# Shaping a minibinder for an archaeal peptidase M12B protein

The target was a peptidase M12B domain-containing protein from a Candidatus Bathyarchaeota archaeon.

Target sequence: MKRRHRLIVQPFDCHFDFLEEICRNSKRLYGIEKCEILPGKRLPERLLLSPKSLLAKFLMKRKRMIYLDDLLNELKKHFTYNSKEIILVILPHYILGFGEDLMGLTPEHNLSIVSTYGMKKQHLPEACVGISLHEIGHNLGLEHCGNQGCLMKAPCKPKNFYNGVYRLCEEHRKQLVSSDVPRKTIGG

Starting binder: MKKMTRKEKKKALLAFVLRKAYRKVVDGEVDDDDDEDQLQELKDALAQGGDAFVQLAEKVVDEVMAGQ

Structure prediction before any mutation:
């Protein structure tokens, strides 16, 4: 199966050697033939919450946080809508408003966001790739399912991907043959 | 794009702060370099009751939000 979409991977405030795995698996699973990994960018410092008091520093440490609405507003400045493109944003920050257990979100049919905050270091590549592929599935119109081992199984947890296996159940593979680019915003 | 209200922003940050504080005091998730004074401050607030613990977390949230 081949898709006309181009996948664009944009890191913010991070650098990962494994991002090519997202491209490779997107081609294998979704037929997305074109994938570009852009150079990392930095989010404006003013958008990142930082602790100042001793107690706040004790609780938050060096971790940075961003409100979801501020993030979405900033991302609009970097990307123009294109029905042939899927934009995957990857960042290490905690996203306030994402939902407590969510590592990814598809807020628009051409945009997905993955936060690596809280992913275990020893499994970060596998978890980030898996969550990314899950969100790309939403961009292509796939909905959640209950099938064990499917990329689209809900709830989508980093640990689902620790074995590095990325697959779609038969139902979702059939759905891809007939699906159009989704127009609805779908959560995680 | 939906804008988060100030109330929603405060609620989201408070949920994170409360969860982190609870894990440090109750679950013992303390880092090697964590300051004992701050840990004791959280323990003292929890011993006074749930309201005191939440009020301390709200103070942290207000300070962080005011710094933005």
């Amino acid at each position: 199966m081949k898709r006309r979409h181009r996948l664009i991977v944009q890191p913010f405030d991070c650098h990962f050697d494994f991002l090519e795995e997202i491209c490779r698996n997107s081609k294998r699973l979704y037929g997305i033939e074109k994938c570009e990994i852009l150079p990392g960018k930095r989010l404006p410092e003013r958008l990142l919450l930082s602790p100042k008091s001793l107690l706040a520093k004790f609780l938050m440490k060096r971790k940075r946080m961003i409100y979801l609405d501020d993030l979405l507003n900033e991302l609009k400045k970097h990307f123009t809508y294109n029905s042939k493109e899927i934009i995957l944003v990857i960042l290490p920050h905690y996203i306030l408003g994402f939902g407590e257990d969510l590592m990814g979100l598809t807020p628009e049919h051409n945009l997905s966001i993955v936060s690596t905050y809280g992913m275990k270091k020893q499994h970060l590549p596998e978890a980030c790739v898996g969550i990314s592929l899950h969100e790309i599935g939403h961009n292509l119109g796939l909905e959640h399912c209950g099938n064990q081992g499917c990329l689209m199984k809900a709830p989508c947890k980093p640990k689902n991907f620790y074995n590095g296996v990325y697959r779609l159940c038969e139902e979702h593979r059939k759905q891809l043959v007939s699906s159009d680019v989704p127009r609805k915003t779908i959560g995680g | 794009m939906k804008k988060m209200t100030r109330k929603e922003k405060k609620k989201a940050l408070l949920a994170f702060v409360l969860r982190k504080a609870y894990r440090k005091v109750v679950d013992g998730e303390v880092d090697d370099d964590d300051d004992e004074d701050q840990l004791q401050e959280l323990k003292d607030a929890l011993a006074q009751g749930g309201d005191a613990f939440v009020q301390l977390a709200e103070k942290v949230v207000d300070e962080v939000m005011a710094g933005q």

All structures and binding outcomes here were predicted by computer, and none was measured in an assay.

## Helix 1 and the N-terminal loop

The binder mutant F16K/L42I was much less likely to bind than the starting design, by the model. In helix 1, K16 kept the phenylalanine's contacts with target M65, Y94 and Y117 and added a hydrogen bond to Y117. In helix 2, I42 added target L59 to its partners. Placing a charge among greasy side chains may have cost more than the new bond repaid, though neither mutation was tested alone.

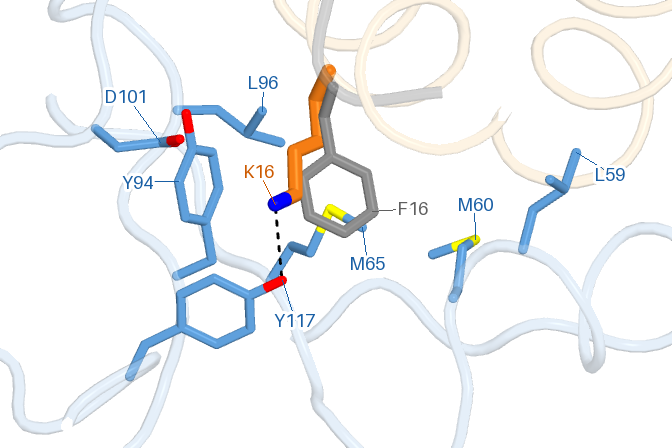
F16K near target M65, Y94 and Y117, with the old side chain gray, the new one orange and target residues blue. Only one of the repeated predictions is pictured each time, with dashes for its possible hydrogen bonds; a bond that most other predictions lack is treated as absent in the text.

K9M, in helix 1, lowered the predicted chance of binding. Methionine preserved the packing and backbone hydrogen bond with target Y67 but gave up lysine's salt bridges to target D69 and D70. That acidic pair apparently favored a positive partner.

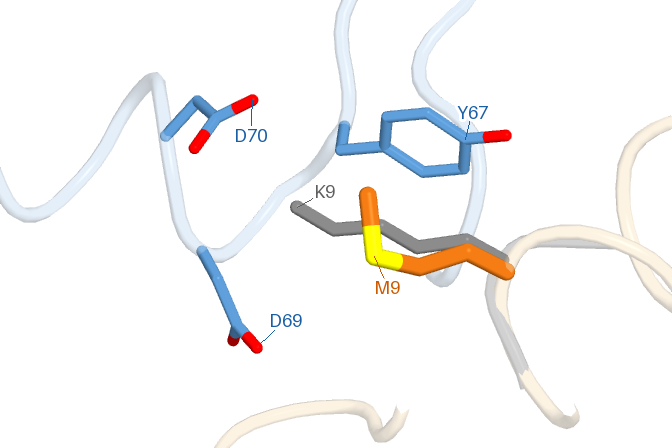
K9M beside target Y67, D69 and D70.

With M4H/L13Y, the model judged binding far less likely. In the binder's N-terminal loop, H4 lost methionine's contact with target Y67 and its backbone hydrogen bond to target D69. The larger Y13 in helix 1 gained target M60, while binder K9 lost its bridge to D69. A looser hold around D69 was one plausible cause, but either mutation could have contributed.

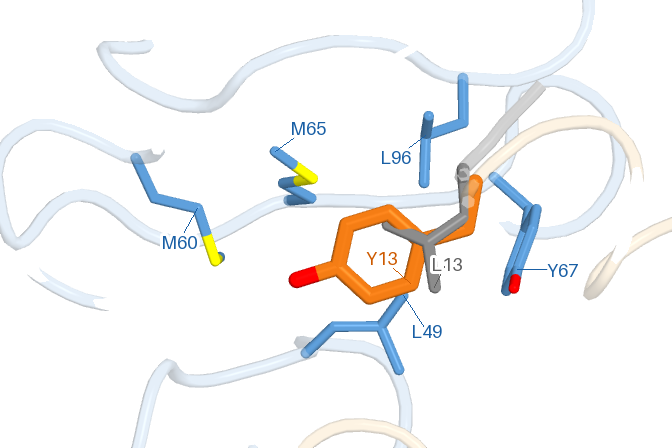
L13Y among target L49, M60, M65 and L96.

## Around target F58 and L59

L39V, in helix 2, left the binder less likely to bind in the model. Both side chains touched target F58, but binder F16 lost contact with target Y117. The shorter, branched valine may have altered how the helices sat together.

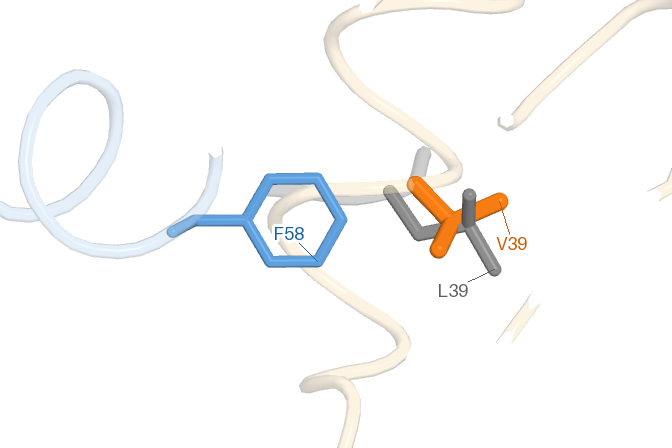
L39V next to target F58.

K20R, in helix 1, left the predicted likelihood of binding essentially unchanged. Arginine lay against target L59 as lysine had, with its positive charge near target K61. The starting design remained the current lead.

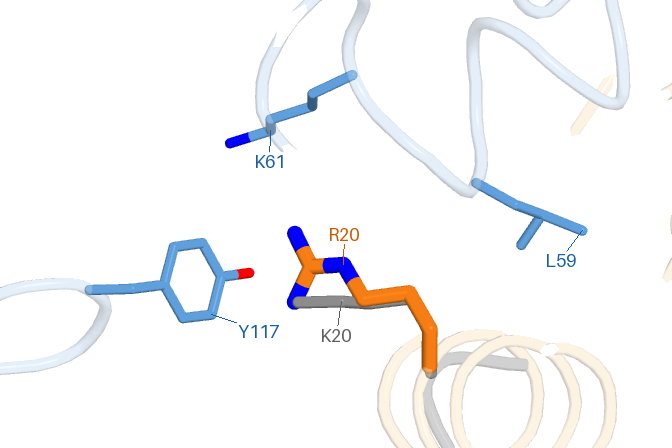
K20R with target L59, K61 and Y117.

## The target's charged patches

K3R/K9H made binding more likely, by the model, and became the current lead. Binder K3 had only grazed target D69, whereas R3 formed salt bridges with D69 and D70 and touched target N73. H9 surrendered lysine's bridges but kept its hold on target Y67 and hydrogen-bonded to D69. Binder R23 also gained bridges to target E100 and D101.

Unlike K9M, this mutant gave the acidic pair a replacement positive partner. That could explain the difference, although neither mutation can be credited alone.

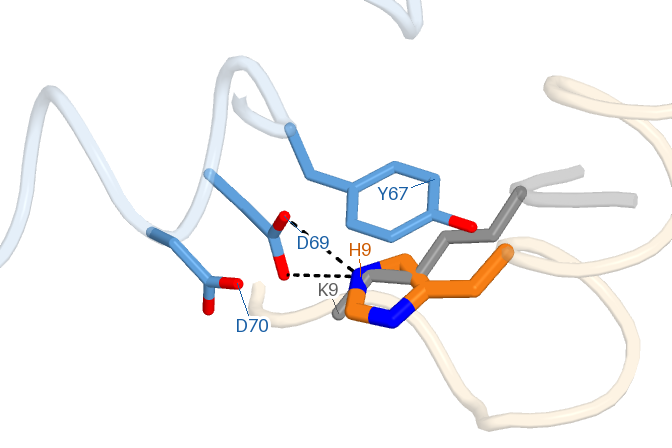
K9H facing target Y67, D69 and D70.

Adding K20L/D31F to this lead sharply reduced the modelled chance of binding. L20 traded target L59 for M60, and loop residue F31 merely rested against target K61, where aspartate had formed a salt bridge. Binder R19 lost its hydrogen bond to target Y94, and binder R23 lost both bridges. The new contacts probably could not offset these polar losses.

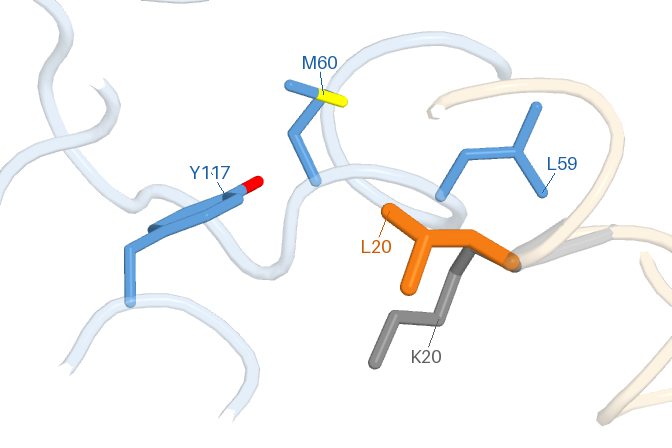
K20L near target L59, M60 and Y117, with the old binder overlaid on the new pose.

D27Y/E63L came out far less likely to bind in the prediction. Binder D27, in helix 1, had made no lasting target contact, and E63, in helix 3, had only brushed target S53 and A56. The model could not place the mutant reliably, so contacts offered no explanation.

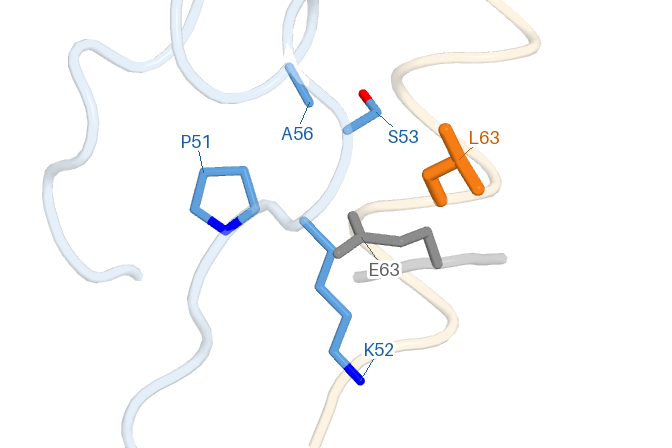
E63L with target P51, K52, S53 and A56.

K20A raised the predicted likelihood of binding and joined K3R/K9H in the current lead. In the previous lead, lysine had leaned on target L59 while sitting near the like charge of target K61. Alanine hardly reached L59, and binder V64 gained contact with target M60, although two salt bridges elsewhere disappeared. A small, neutral residue seemed to suit this spot, perhaps by removing both bulk and repulsion.

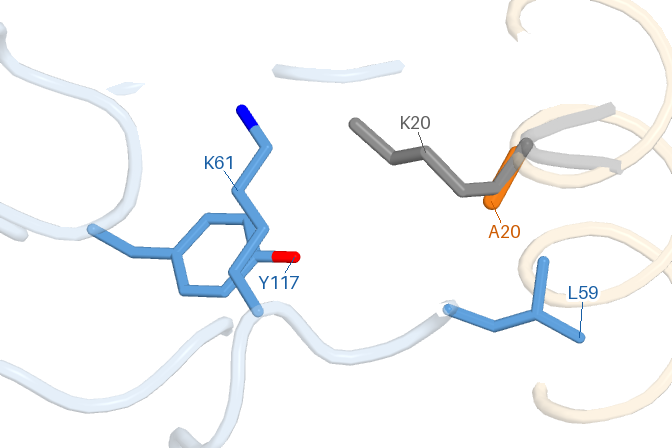
K20A beside target L59, K61 and Y117.

The model rated H9Y/R23K much less likely to bind than the new lead. Y9 reached target L96 and hydrogen-bonded to target L68 and D69, but lost the backbone bond to target Y67. K23 dropped arginine's bridge to target D101, and binder R3 lost its bridge to D69. Extra contacts at one position apparently did not compensate for those broken across the interface.

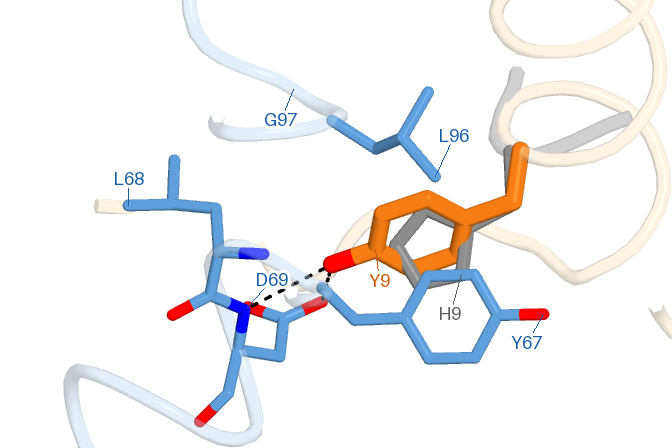
H9Y among target Y67, L68, D69 and L96, with the old binder overlaid on the new pose.

## The helices along the target's surface

L56W, in helix 3, made predicted binding far less likely. Leucine had nestled against target L55, and no dependable binding arrangement emerged with tryptophan. Its large ring may not have fitted, but that remained a guess.

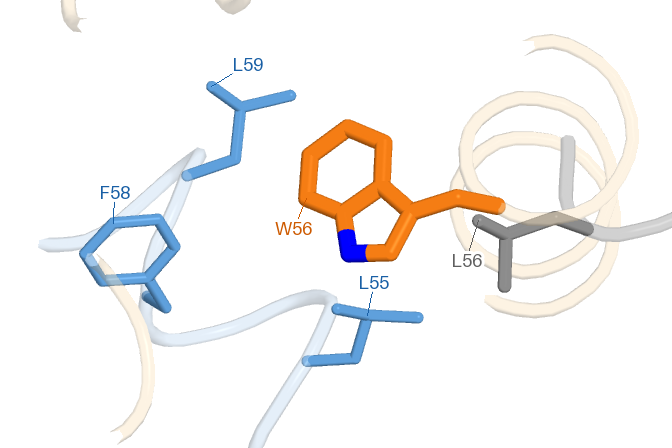
L56W near target L55, F58 and L59.

For R19D/D34L, the computed chance of binding fell steeply. Binder R19 had hydrogen-bonded to target Y94, touched E100 and bridged to D101, while binder loop residue D34 had rested on target F58. Neither replacement held a steady contact, and the binder shifted. Aspartate was plausibly a poor match for that acidic target loop, though D34L may have shared the blame.

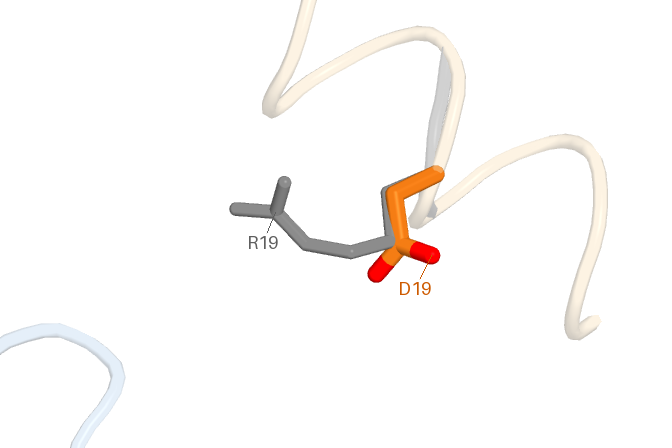
R19D, with the old binder overlaid on the new pose and no target residue near enough to draw.

H9D/Q38F was much less likely to bind, according to the model. D9 still touched target Y67 but lost both of histidine's hydrogen bonds, and binder R3 lost its bridge to target D70. In helix 2, F38 kept glutamine's target partners, L54, L55 and F58. Repulsion between D9 and the acidic pair was a reasonable suspect, though it was not tested separately.

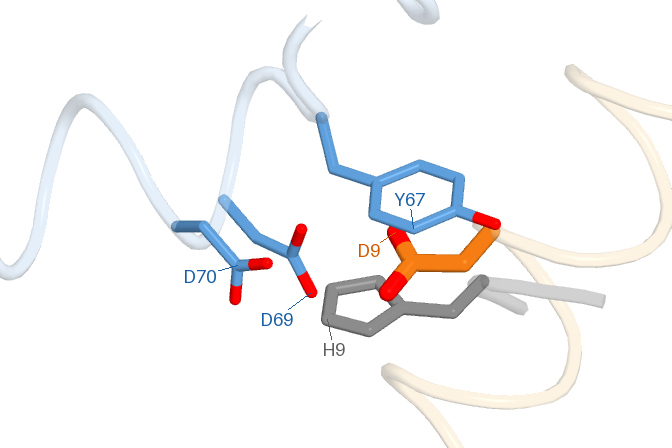
H9D beside target Y67, D69 and D70.

V64P greatly lowered the modelled likelihood of binding. Valine in helix 3 had sat against target L49 and M60, whereas proline only skimmed target K52. Distant contacts went too, including binder R3's bridge to target D70. Proline lacks a backbone amide hydrogen, so it may have distorted the helix as well as removing hydrophobic packing.

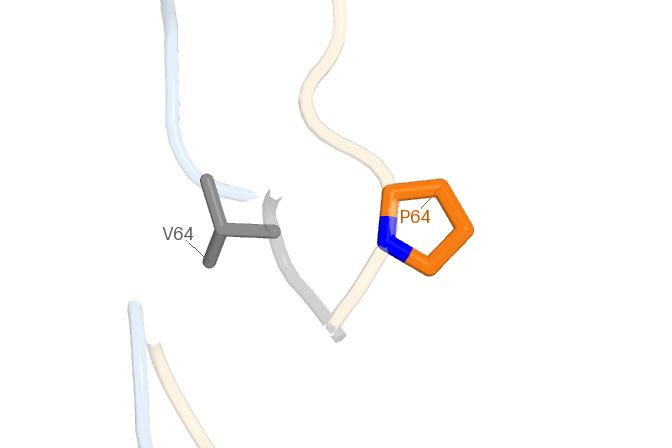
V64P, with the old binder overlaid on the new pose and no target residue within drawing range.

With L13W/A20E, binding was far less likely by the model. W13 kept leucine's contacts with target L49 and L96 and added M65 and Y67, but binder H9 lost its hydrogen bonds to target Y67 and D69. E20, like alanine, made only glancing contact and formed no bridge to target K61. The tryptophan may have crowded H9, or glutamate may have been a poor fit at position 20.

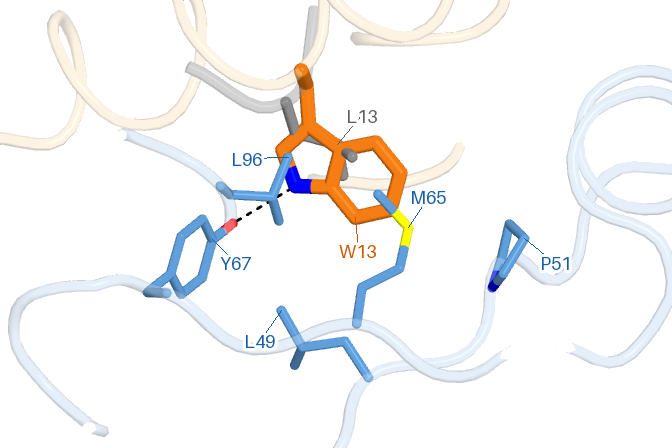
L13W among target L49, M65, Y67 and L96.

## The whole interface

The best design overall carried K3R/K9H/K20A. It had a confidently predicted interface and was more likely to bind than the starting design, by the model.

Final binder: MKRMTRKEHKKALLAFVLRAAYRKVVDGEVDDDDDEDQLQELKDALAQGGDAFVQLAEKVVDEVMAGQ

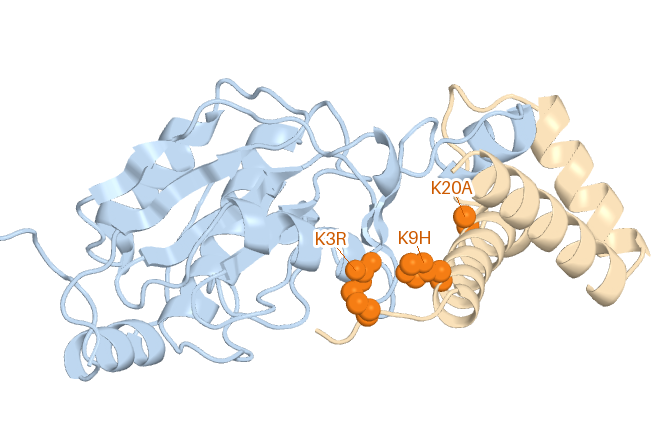
The final complex, with the target pale blue, the binder pale orange and side chains changed from the start as orange spheres.

The predictions favored a hydrophobic center flanked by charged contacts. Binder L13 and F16 covered a target surface formed by L49, M60, M65, Y94, L96 and Y117. Binder Q38, L42, L56 and V60 met the target helix around L55 and F58, while binder V64 sat against target L49 and M60.

Both acidic patches favored positive partners: binder R3 for target D69 and D70, and binder R19 and R23 for the target loop around D101. Binder M4 and H9 supplied hydrogen bonds around target Y67 and D69. Among the residues tried, binder position 20 did best as a small, neutral alanine, and position 39 as leucine.

The predictions argued against proline at binder position 64, tryptophan at 56, and leaving target D69 and D70 without a positive partner. Paired mutations suggested, less firmly, avoiding a charge at binder position 16, acids at 9 or 19, and large aromatic rings at 13.